# Fitting a nanobody to a Pcc1-like subunit

This site on the KEOPS complex Pcc1-like subunit of a Candidatus Bathyarchaeota archaeon mixes acidic side chains with small nonpolar patches across a helix and neighboring strands. A binder has to cover those patches without leaving charged groups stripped of water and unpaired.

Target sequence: MERVDPSGPVYAEITIDLPGDLADVMEGSLAPEVERPTSERSQVEVVAGEGKLVIRIKASDVAALRAAVNSYLRWVGAILDVVGSIE

Starting nanobody: QVQLQESGGGLVQAGGSLRLSCAASGTSSSISYAGWYRQAPGKEREFVATIRGSGRTKYADSVKGRFTISRDNAKNTVYLQMNSLKPEDTAVYYCAVREISESLFEDEFPYWGQGTQVTVSS

Computed backbone of the complex, before any changes:
């Protein structure tokens, strides 16, 4: 089948301003999940720099995008909770 | 446009060490992800090491424990310390970088150096 799918891949970019050291901690904590081999309907990349954490998502459809966004934001929240409890 | 200049290659005996440097110029934002790749004659370019903005590193199995990737953000420079070199490490070594503004995914790099030759004699 050679039909062009009008819903094609969808993208999101999430930028979170964080104090510099915290952005680096967050990127290091999320990177193993990003680096894991996957057959999932999404690809994710995480990078840090300039006091920012940037999460980029490419997904096959909106449902996959929503799932990935929700997962990574939940992980960000959990990591921030752990960092706050150690202080 | 980002331009990359590798240096530090050369001829070394097996068991020796070399330190490669990759200086980046023309950057418009922070380097968020960088790596070293190598290509031996007649073979495909292969992954050697990467380093993220966080300092998290990843290595090919063949170099793990012998090579160390590092970076100096103030100098916009990425390094590869190569210890316990073997004849199998002989290749042209390329550095690659990605700025934080690029919408790319793991192992995708828009900017590559011209390469530096590393030759390990037995």
């Amino acid at each position: 089948m050679e039909r062009v799918d009008p819903s094609g891949p969808v993208y999101a970019e999430i930028t979170i301003d964080l104090p510099g050291d915290l952005a680096d901690v967050m990127e290091g904590s999320l990177a193993p999940e990003v680096e894991r081999p996957t057959s999932e309907r999404s690809q994710v990349e995480v990078v840090a720099g300039e006091g920012k954490l940037v999460i980029r998502i490419k997904a096959s459809d909106v449902a996959a995008l929503r799932a990935a966004v929700n997962s990574y934001l939940r992980w960000v929240g959990a990591i921030l909770d752990v960092v706050g409890s150690i202080e | 446009q980002v331009q990359l200049q590798e240096s530090g290659g050369g001829l070394v005996q097996a068991g020796g060490s070399l330190r490669l440097s990759c200086a980046a110029s023309g950057t418009s934002s922070s380097i968020s992800y960088a790596g070293w790749y190598r290509q031996a004659p007649g073979k495909e370019r292969e992954f050697v090491a990467t380093i993220r903005g966080s300092g998290r590193t990843k290595y090919a199995d063949s170099v793990k424990g012998r090579f160390t990737i590092s970076r100096d953000n103030a100098k916009n420079t990425v390094y590869l310390q190569m210890n316990s070199l073997k004849p199998e490490d002989t290749a042209v070594y390329y550095c690659a970088v990605r700025e934080i503004s690029e919408s790319l995914f793991e192992d995708e790099f828009p900017y590559w150096g011209q390469g530096t030759q590393v030759t390990v004699s037995s």

Every structure and binding effect here is computed, not measured. Numbering is sequential along each chain and follows no antibody scheme. All swaps are on the binder, and the starting nanobody is the first lead.

## Trial 1: S54→N + S101→Y + F105→E

In CDR2, S54 hydrogen-bonds to target E27. In CDR3, S101 grazes target R56, and F105 lies across target strand residues 43–45 and 56–58. The predicted interface is far worse than the current lead's, with no reliable pose. A likely cause is trading a ring for a carboxylate beside target E45.

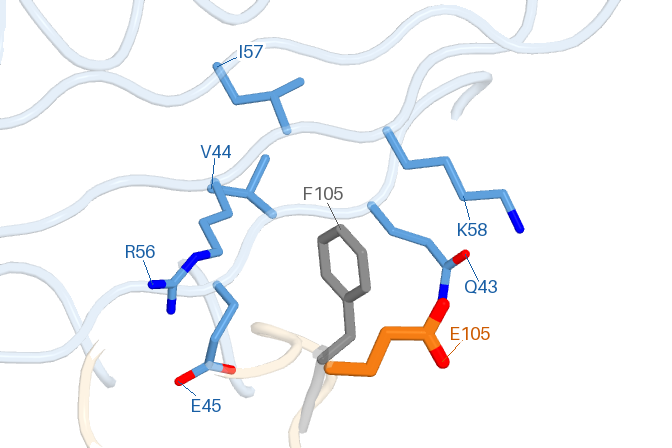
F105→E is overlaid on the earlier pose, old side chain gray and new orange, with target residues including E45 and R56 in blue. In every panel, a dashed line is a polar contact in that particular model; some don't hold up in repeat predictions, and the text doesn't count them.

## Trial 2: S30→N + R52→Y

S30 in CDR1 hydrogen-bonds to target E50, while R52 in CDR2 forms salt bridges with target E35 and E45. The change seems to hurt predicted binding badly. Without a dependable pose, neither swap can be singled out.

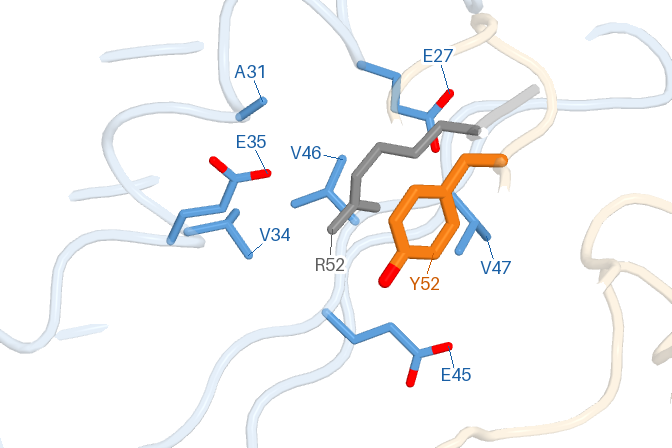
R52→Y is shown with target E27, E35 and E45.

## Trial 3: S30→F + S54→G + E102→R

S30 and S54 hydrogen-bond to target E50 and E27, and E102 in CDR3 makes a backbone hydrogen bond to target R56. Modelled binding persists at about the same strength, so the lead stays.

F30 rests on target G49 and E50. G54 and R102 keep their backbone bonds, which may explain the tolerance. Binder L104 gains a backbone bond to target E45, while binder R52 loses both salt bridges.

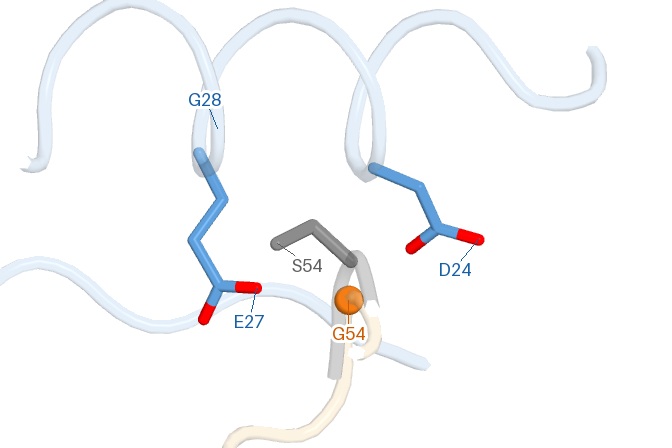
S54→G is shown with target D24, E27 and G28.

## Trial 4: S54→V + R56→Y + F105→H

S54 sits against target D24 and E27, binder R56 in CDR2 pairs with target E35, and F105 covers the strands. Predicted binding is far down, and placement is uncertain. Losing the serine hydroxyl or putting a more polar ring on the strands could contribute.

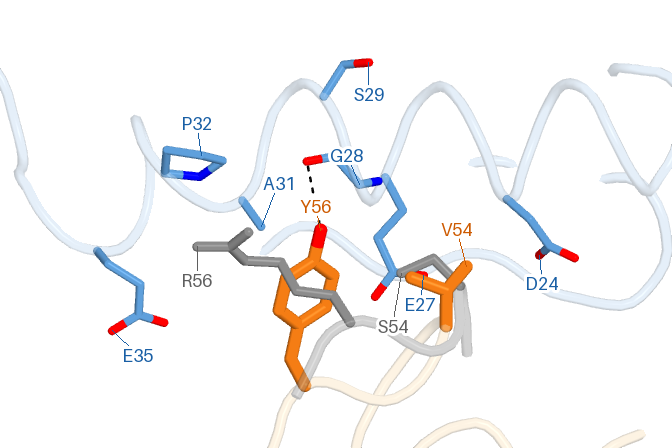
S54→V + R56→Y appear with target D24, E27, P32 and E35.

## Trial 5: S30→K + L104→W

S30 bonds to target loop residue E50, while L104 in CDR3 only brushes target E45 and R56. The modelled interface is likely much worse than the current lead's. No clear pose emerges, though tryptophan may be too bulky beside the strands.

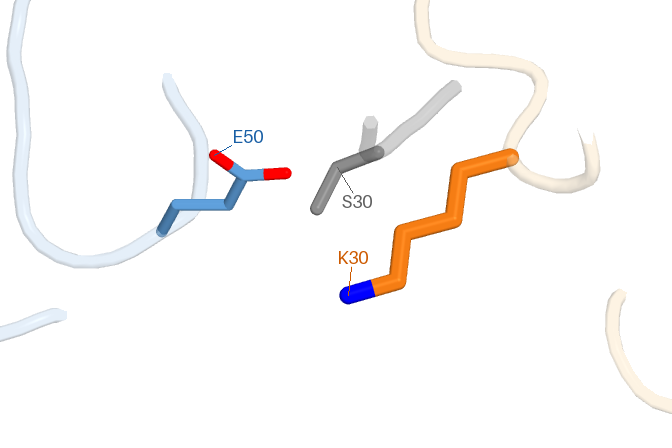
S30→K is shown with target E50.

## Trial 6: G53→D + E106→Y

G53 in CDR2 lightly touches target D24, E27 and A48, and E106 in CDR3 makes a backbone bond to target E45. The pair seems to hurt computed binding severely, leaving the pose unresolved. Aspartate plausibly repels the two helix carboxylates.

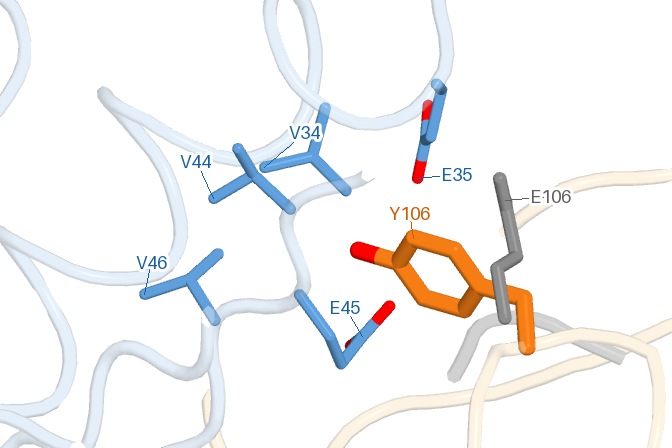
E106→Y is overlaid on the earlier pose near target V34, E35 and E45.

## Trial 7: S30→K + S101→W + F105→Y

S30 holds target E50, S101 skims target R56, and F105 spans the strands. For this variant, predicted binding strength shrinks sharply and no pose is trustworthy. Burying a hydroxyl at 105 may be costly, but S30→K, shared with trial 5, is also suspect.

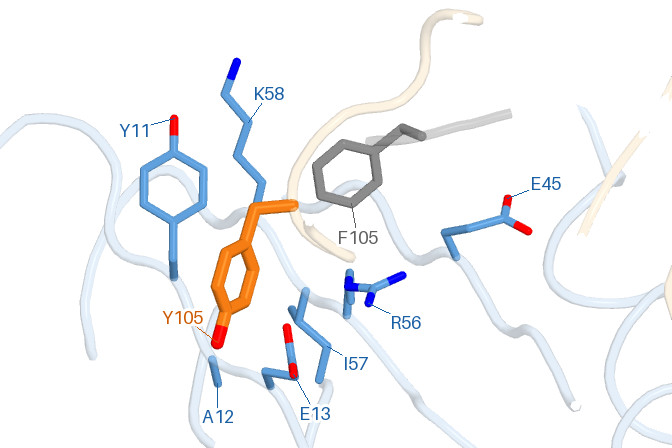
F105→Y is overlaid on the earlier pose near target Y11, E13 and R56.

## Trial 8: S103→N + F105→W + E106→K

In CDR3, S103 hydrogen-bonds to target E13, while F105 and E106 both meet target E45. Expected binding is down against the current lead.

N103 now leans on target R56, W105 adds target Y11, and K106 bonds to the backbone of target V34. The wider ring coverage may not repay the lost hydrogen bonds to target E13 and E45.

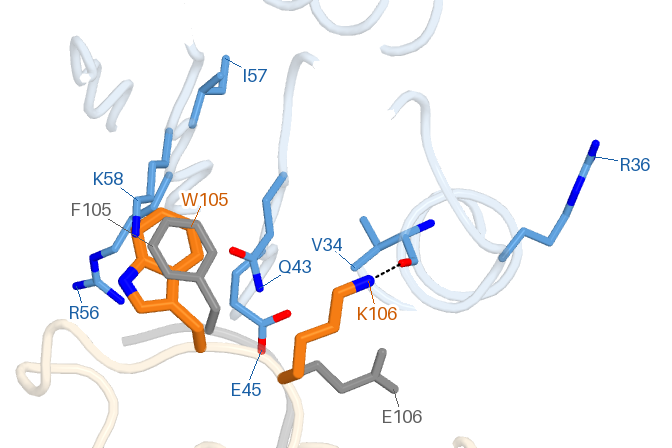
F105→W + E106→K appear with target V34, E45, R56 and K58.

## Trial 9: S54→R + I100→L + E106→D

I100 in CDR3 nestles among target V47, G49, K52 and V54, while S54 and E106 bond to target E27 and E45. The computed interface is worse than the current lead's, and its geometry is uncertain. Leucine's different branching may fit that patch less well.

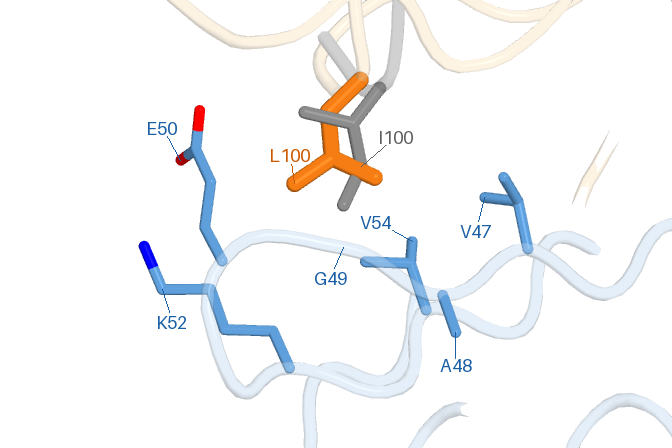
I100→L is shown with target V47, G49, K52 and V54.

## Trial 10: F105→Q + E106→K

F105 covers both target strands, and E106 bonds through its backbone to target E45. The change seems to hurt predicted binding greatly. No pose is reliable, but flexible, polar glutamine is probably a poor substitute for a flat ring.

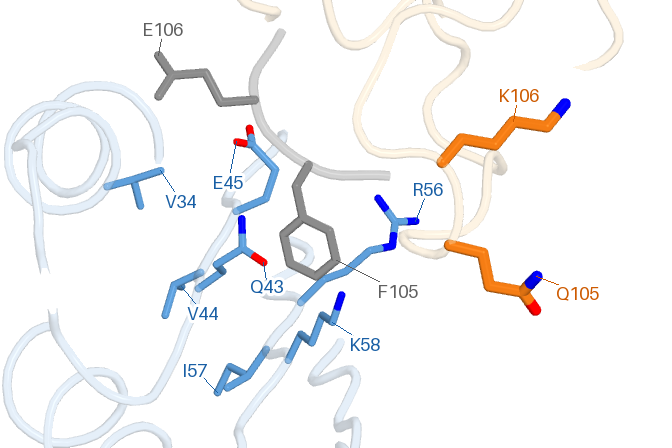
F105→Q + E106→K are overlaid on the earlier pose near target V34, E45 and R56.

## Trial 11: I100→N + S101→V + E106→R

I100 contacts target V47 and V54, S101 hardly reaches target R56, and E106 bonds to target E45. Modelled binding strength shrinks steeply, with no settled placement. Asparagine plausibly suits the nonpolar valines poorly.

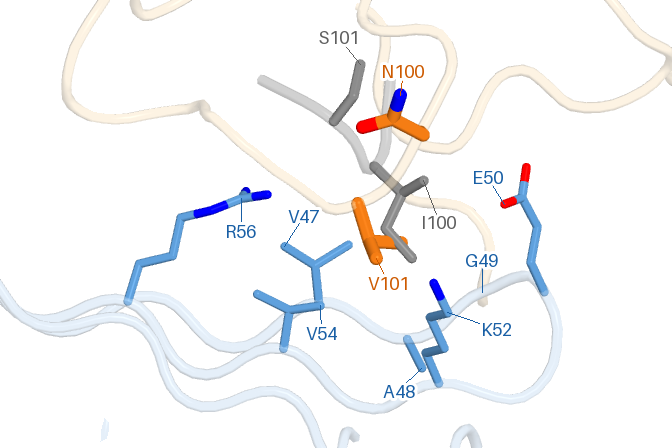
I100→N + S101→V appear with target V47, V54 and R56.

## Trial 12: S54→F + S103→R

These serines hydrogen-bond to target E27 and E13, respectively. Predicted binding is far down, and the pose is undetermined. Large side chains may crowd places where small hydroxyls fit.

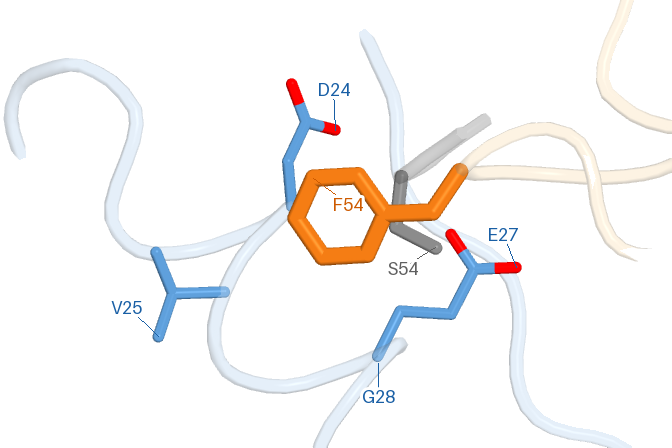
S54→F is shown with target D24, E27 and G28.

## Trial 13: R52→H + R56→Y + E102→D

Both binder arginines pair with target E35, and E102 makes a backbone bond to target R56. The predicted interface is much worse than the current lead's, with no credible pose. The salt bridges may be lost without adequate replacement.

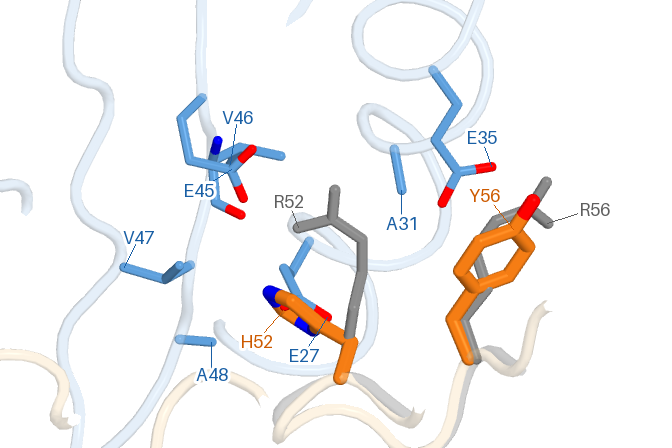
R52→H + R56→Y are overlaid on the earlier pose near target E27, E35 and E45.

## Trial 14: R52→Y + G53→H + R56→Y

Binder R52 pairs with target E35 and E45, binder R56 also pairs with E35, and G53 scarcely touches the target. The change seems to help predicted binding greatly, and this variant becomes the current lead.

Y52 lies against target E27, A31 and V46 and hydrogen-bonds to target E35. H53 bonds to target D24 and E27 and covers target A48 and G49, while Y56 rests on target A31 and P32. Binder K58 gains a salt bridge to target E35, and binder S29 replaces S30 on target E50.

Both tyrosines appear in earlier losing variants, so the gain probably depends on H53 or on the combination, whose rings cover the surface while still giving its acids partners.

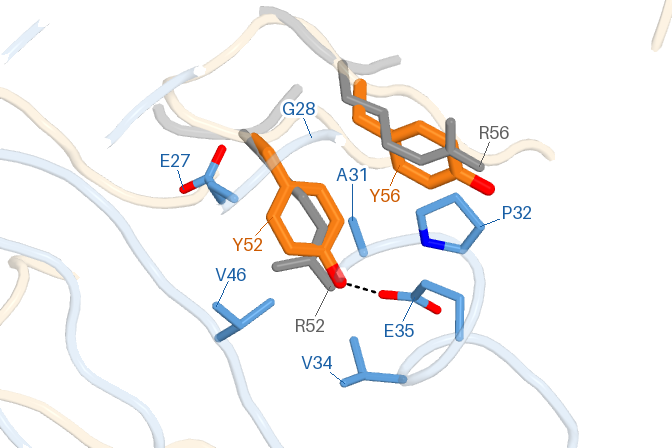
R52→Y + R56→Y appear with target E27, A31, P32 and E35.

## Trial 15: Y33→R + R98→K

Y33 in CDR1 hydrogen-bonds to target E35. R98 in CDR3 pairs with target E45 but sits near the like charge of target R56. Computed binding strength grows, and both swaps enter the current lead.

R33 forms a salt bridge with target E35, a plausible source of the gain, while K98 keeps both the attraction and the repulsion. Binder L104 takes over from F105 in packing against target E45.

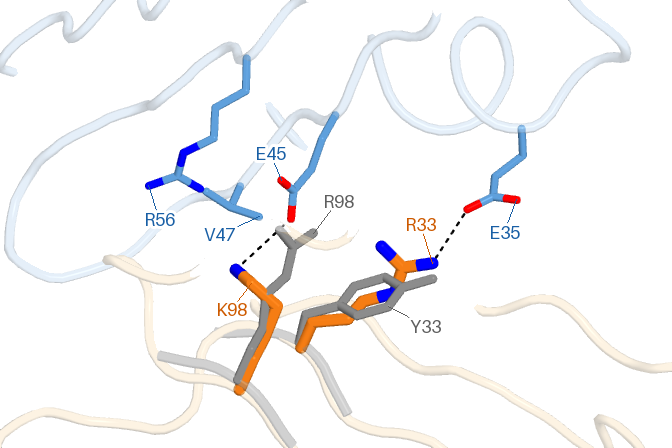
Y33→R + R98→K appear with target E35, E45 and R56.

## Trial 16: Y52→R + E102→D + F105→W

Y52 bonds to target E35, E102 makes its backbone bond to target R56, and F105 covers the strands and target Y11. Predicted binding is down against the current lead.

R52 makes salt bridges with target E27, E35 and E45, and W105 adds contact with target E45. However, D102 loses its backbone bond, as does binder H53 with target E27. Extra charge pairing apparently cannot offset a disturbed backbone fit.

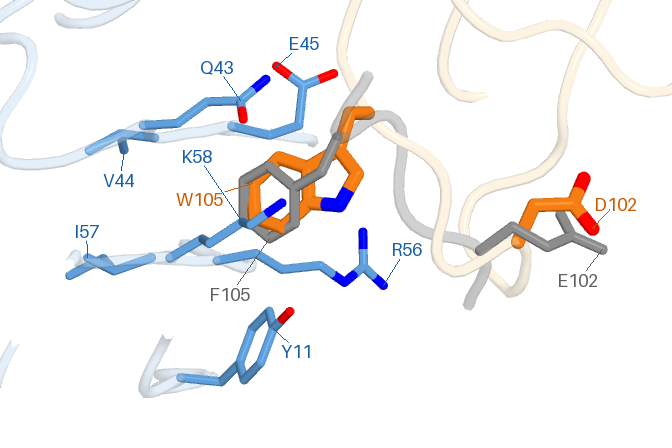
E102→D + F105→W appear with target Y11, E45 and R56.

## Trial 17: S32→N + Y56→P + S103→Q

Y56 covers target A31 and P32, while S32 in CDR1 and S103 only graze the target strands. The modelled interface is likely far worse than the current lead's, and no pose is convincing. Proline removes the aromatic ring and may distort CDR2.

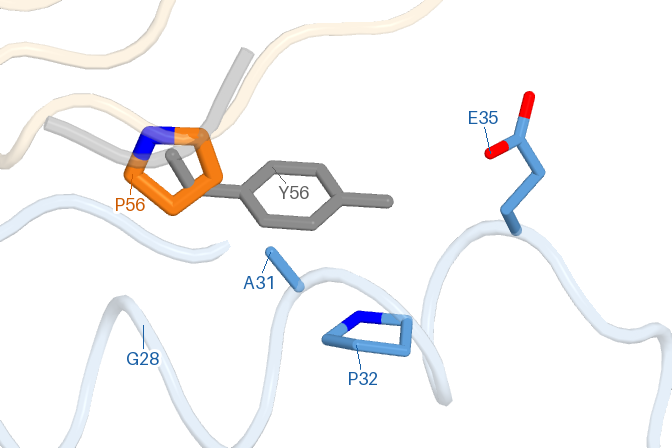
Y56→P is shown with target A31, P32 and E35.

## Trial 18: S101→Q + L104→G + E106→G

S101 and L104 make backbone bonds to target R56 and E45, and E106 pairs with target K58. The change seems to help predicted binding, and all three swaps join the current lead.

Q101 and G104 keep those bonds, G106 has no steady contact, and binder K98 and F105 settle against target E45. Binder R33 loses its salt bridge, and F105 leaves target Y11. The glycines may let CDR3 seat better, though the contacts do not establish this.

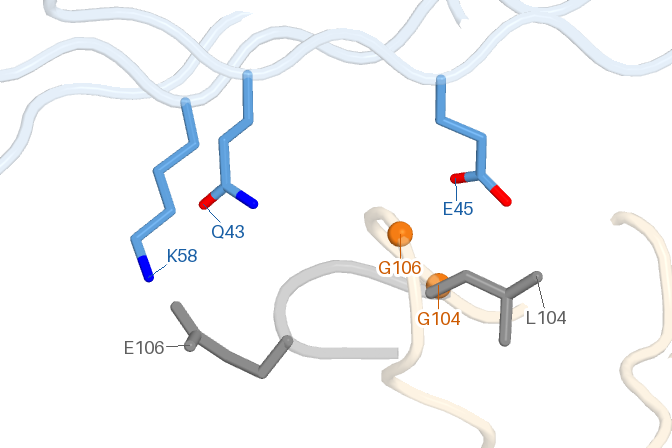
L104→G + E106→G appear with target Q43, E45 and K58.

## Trial 19: K98→P + Q101→S

K98 pairs with target E45, and Q101 makes a backbone bond to target R56. Expected binding strength shrinks drastically, with no reliable pose. Earlier leads carry S101, so proline is the likelier cause, removing a charge and constraining the base of CDR3.

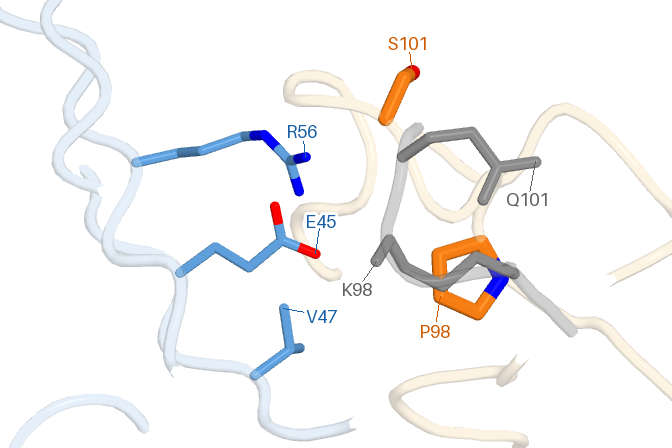
K98→P + Q101→S are overlaid on the earlier pose near target E45, V47 and R56.

## Y33→R + R52→Y + G53→H + R56→Y + R98→K + S101→Q + L104→G + E106→G

The best design comes from trial 18 and also carries the swaps of trials 14 and 15. Its interface is confidently modelled, and its predicted binding is far better than the starting nanobody's.

Final sequence: QVQLQESGGGLVQAGGSLRLSCAASGTSSSISRAGWYRQAPGKEREFVATIYHSGYTKYADSVKGRFTISRDNAKNTVYLQMNSLKPEDTAVYYCAVKEIQESGFGDEFPYWGQGTQVTVSS

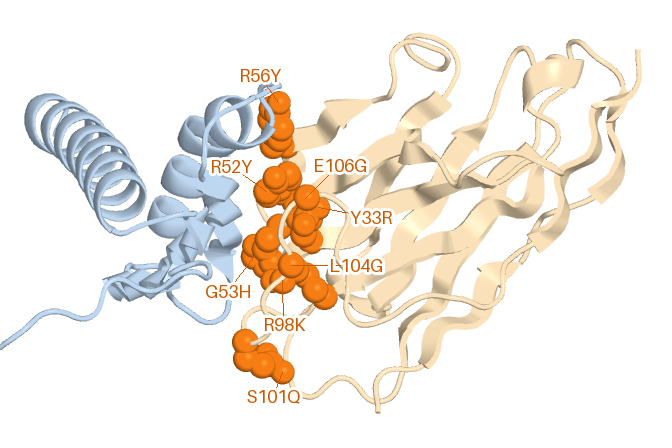
The final complex shows the target in pale blue and the binder in pale orange, with changed side chains as orange spheres.

## What this target wants

No swap is tested alone, so preferences at individual positions are inferences. Against the target helix, the predictions favor binder Y52, H53 and Y56 together, supplying rings for the nonpolar surface and hydrogen bonds for the acids. They also favor a small residue at binder 54, with binder K58 and a positive side chain at 98 pairing with target E35 and E45.

Along the strands, they favor nonpolar binder I100 and F105, with backbone hydrogen bonds from positions 100–102 and 104 to target R56 and E45. Glycine suffices at 104 and 106.

The predictions argue against replacing I100 or F105, even with close relatives, and against enlarging 54 or 104, placing an acid at 53, or introducing proline at 56 or 98.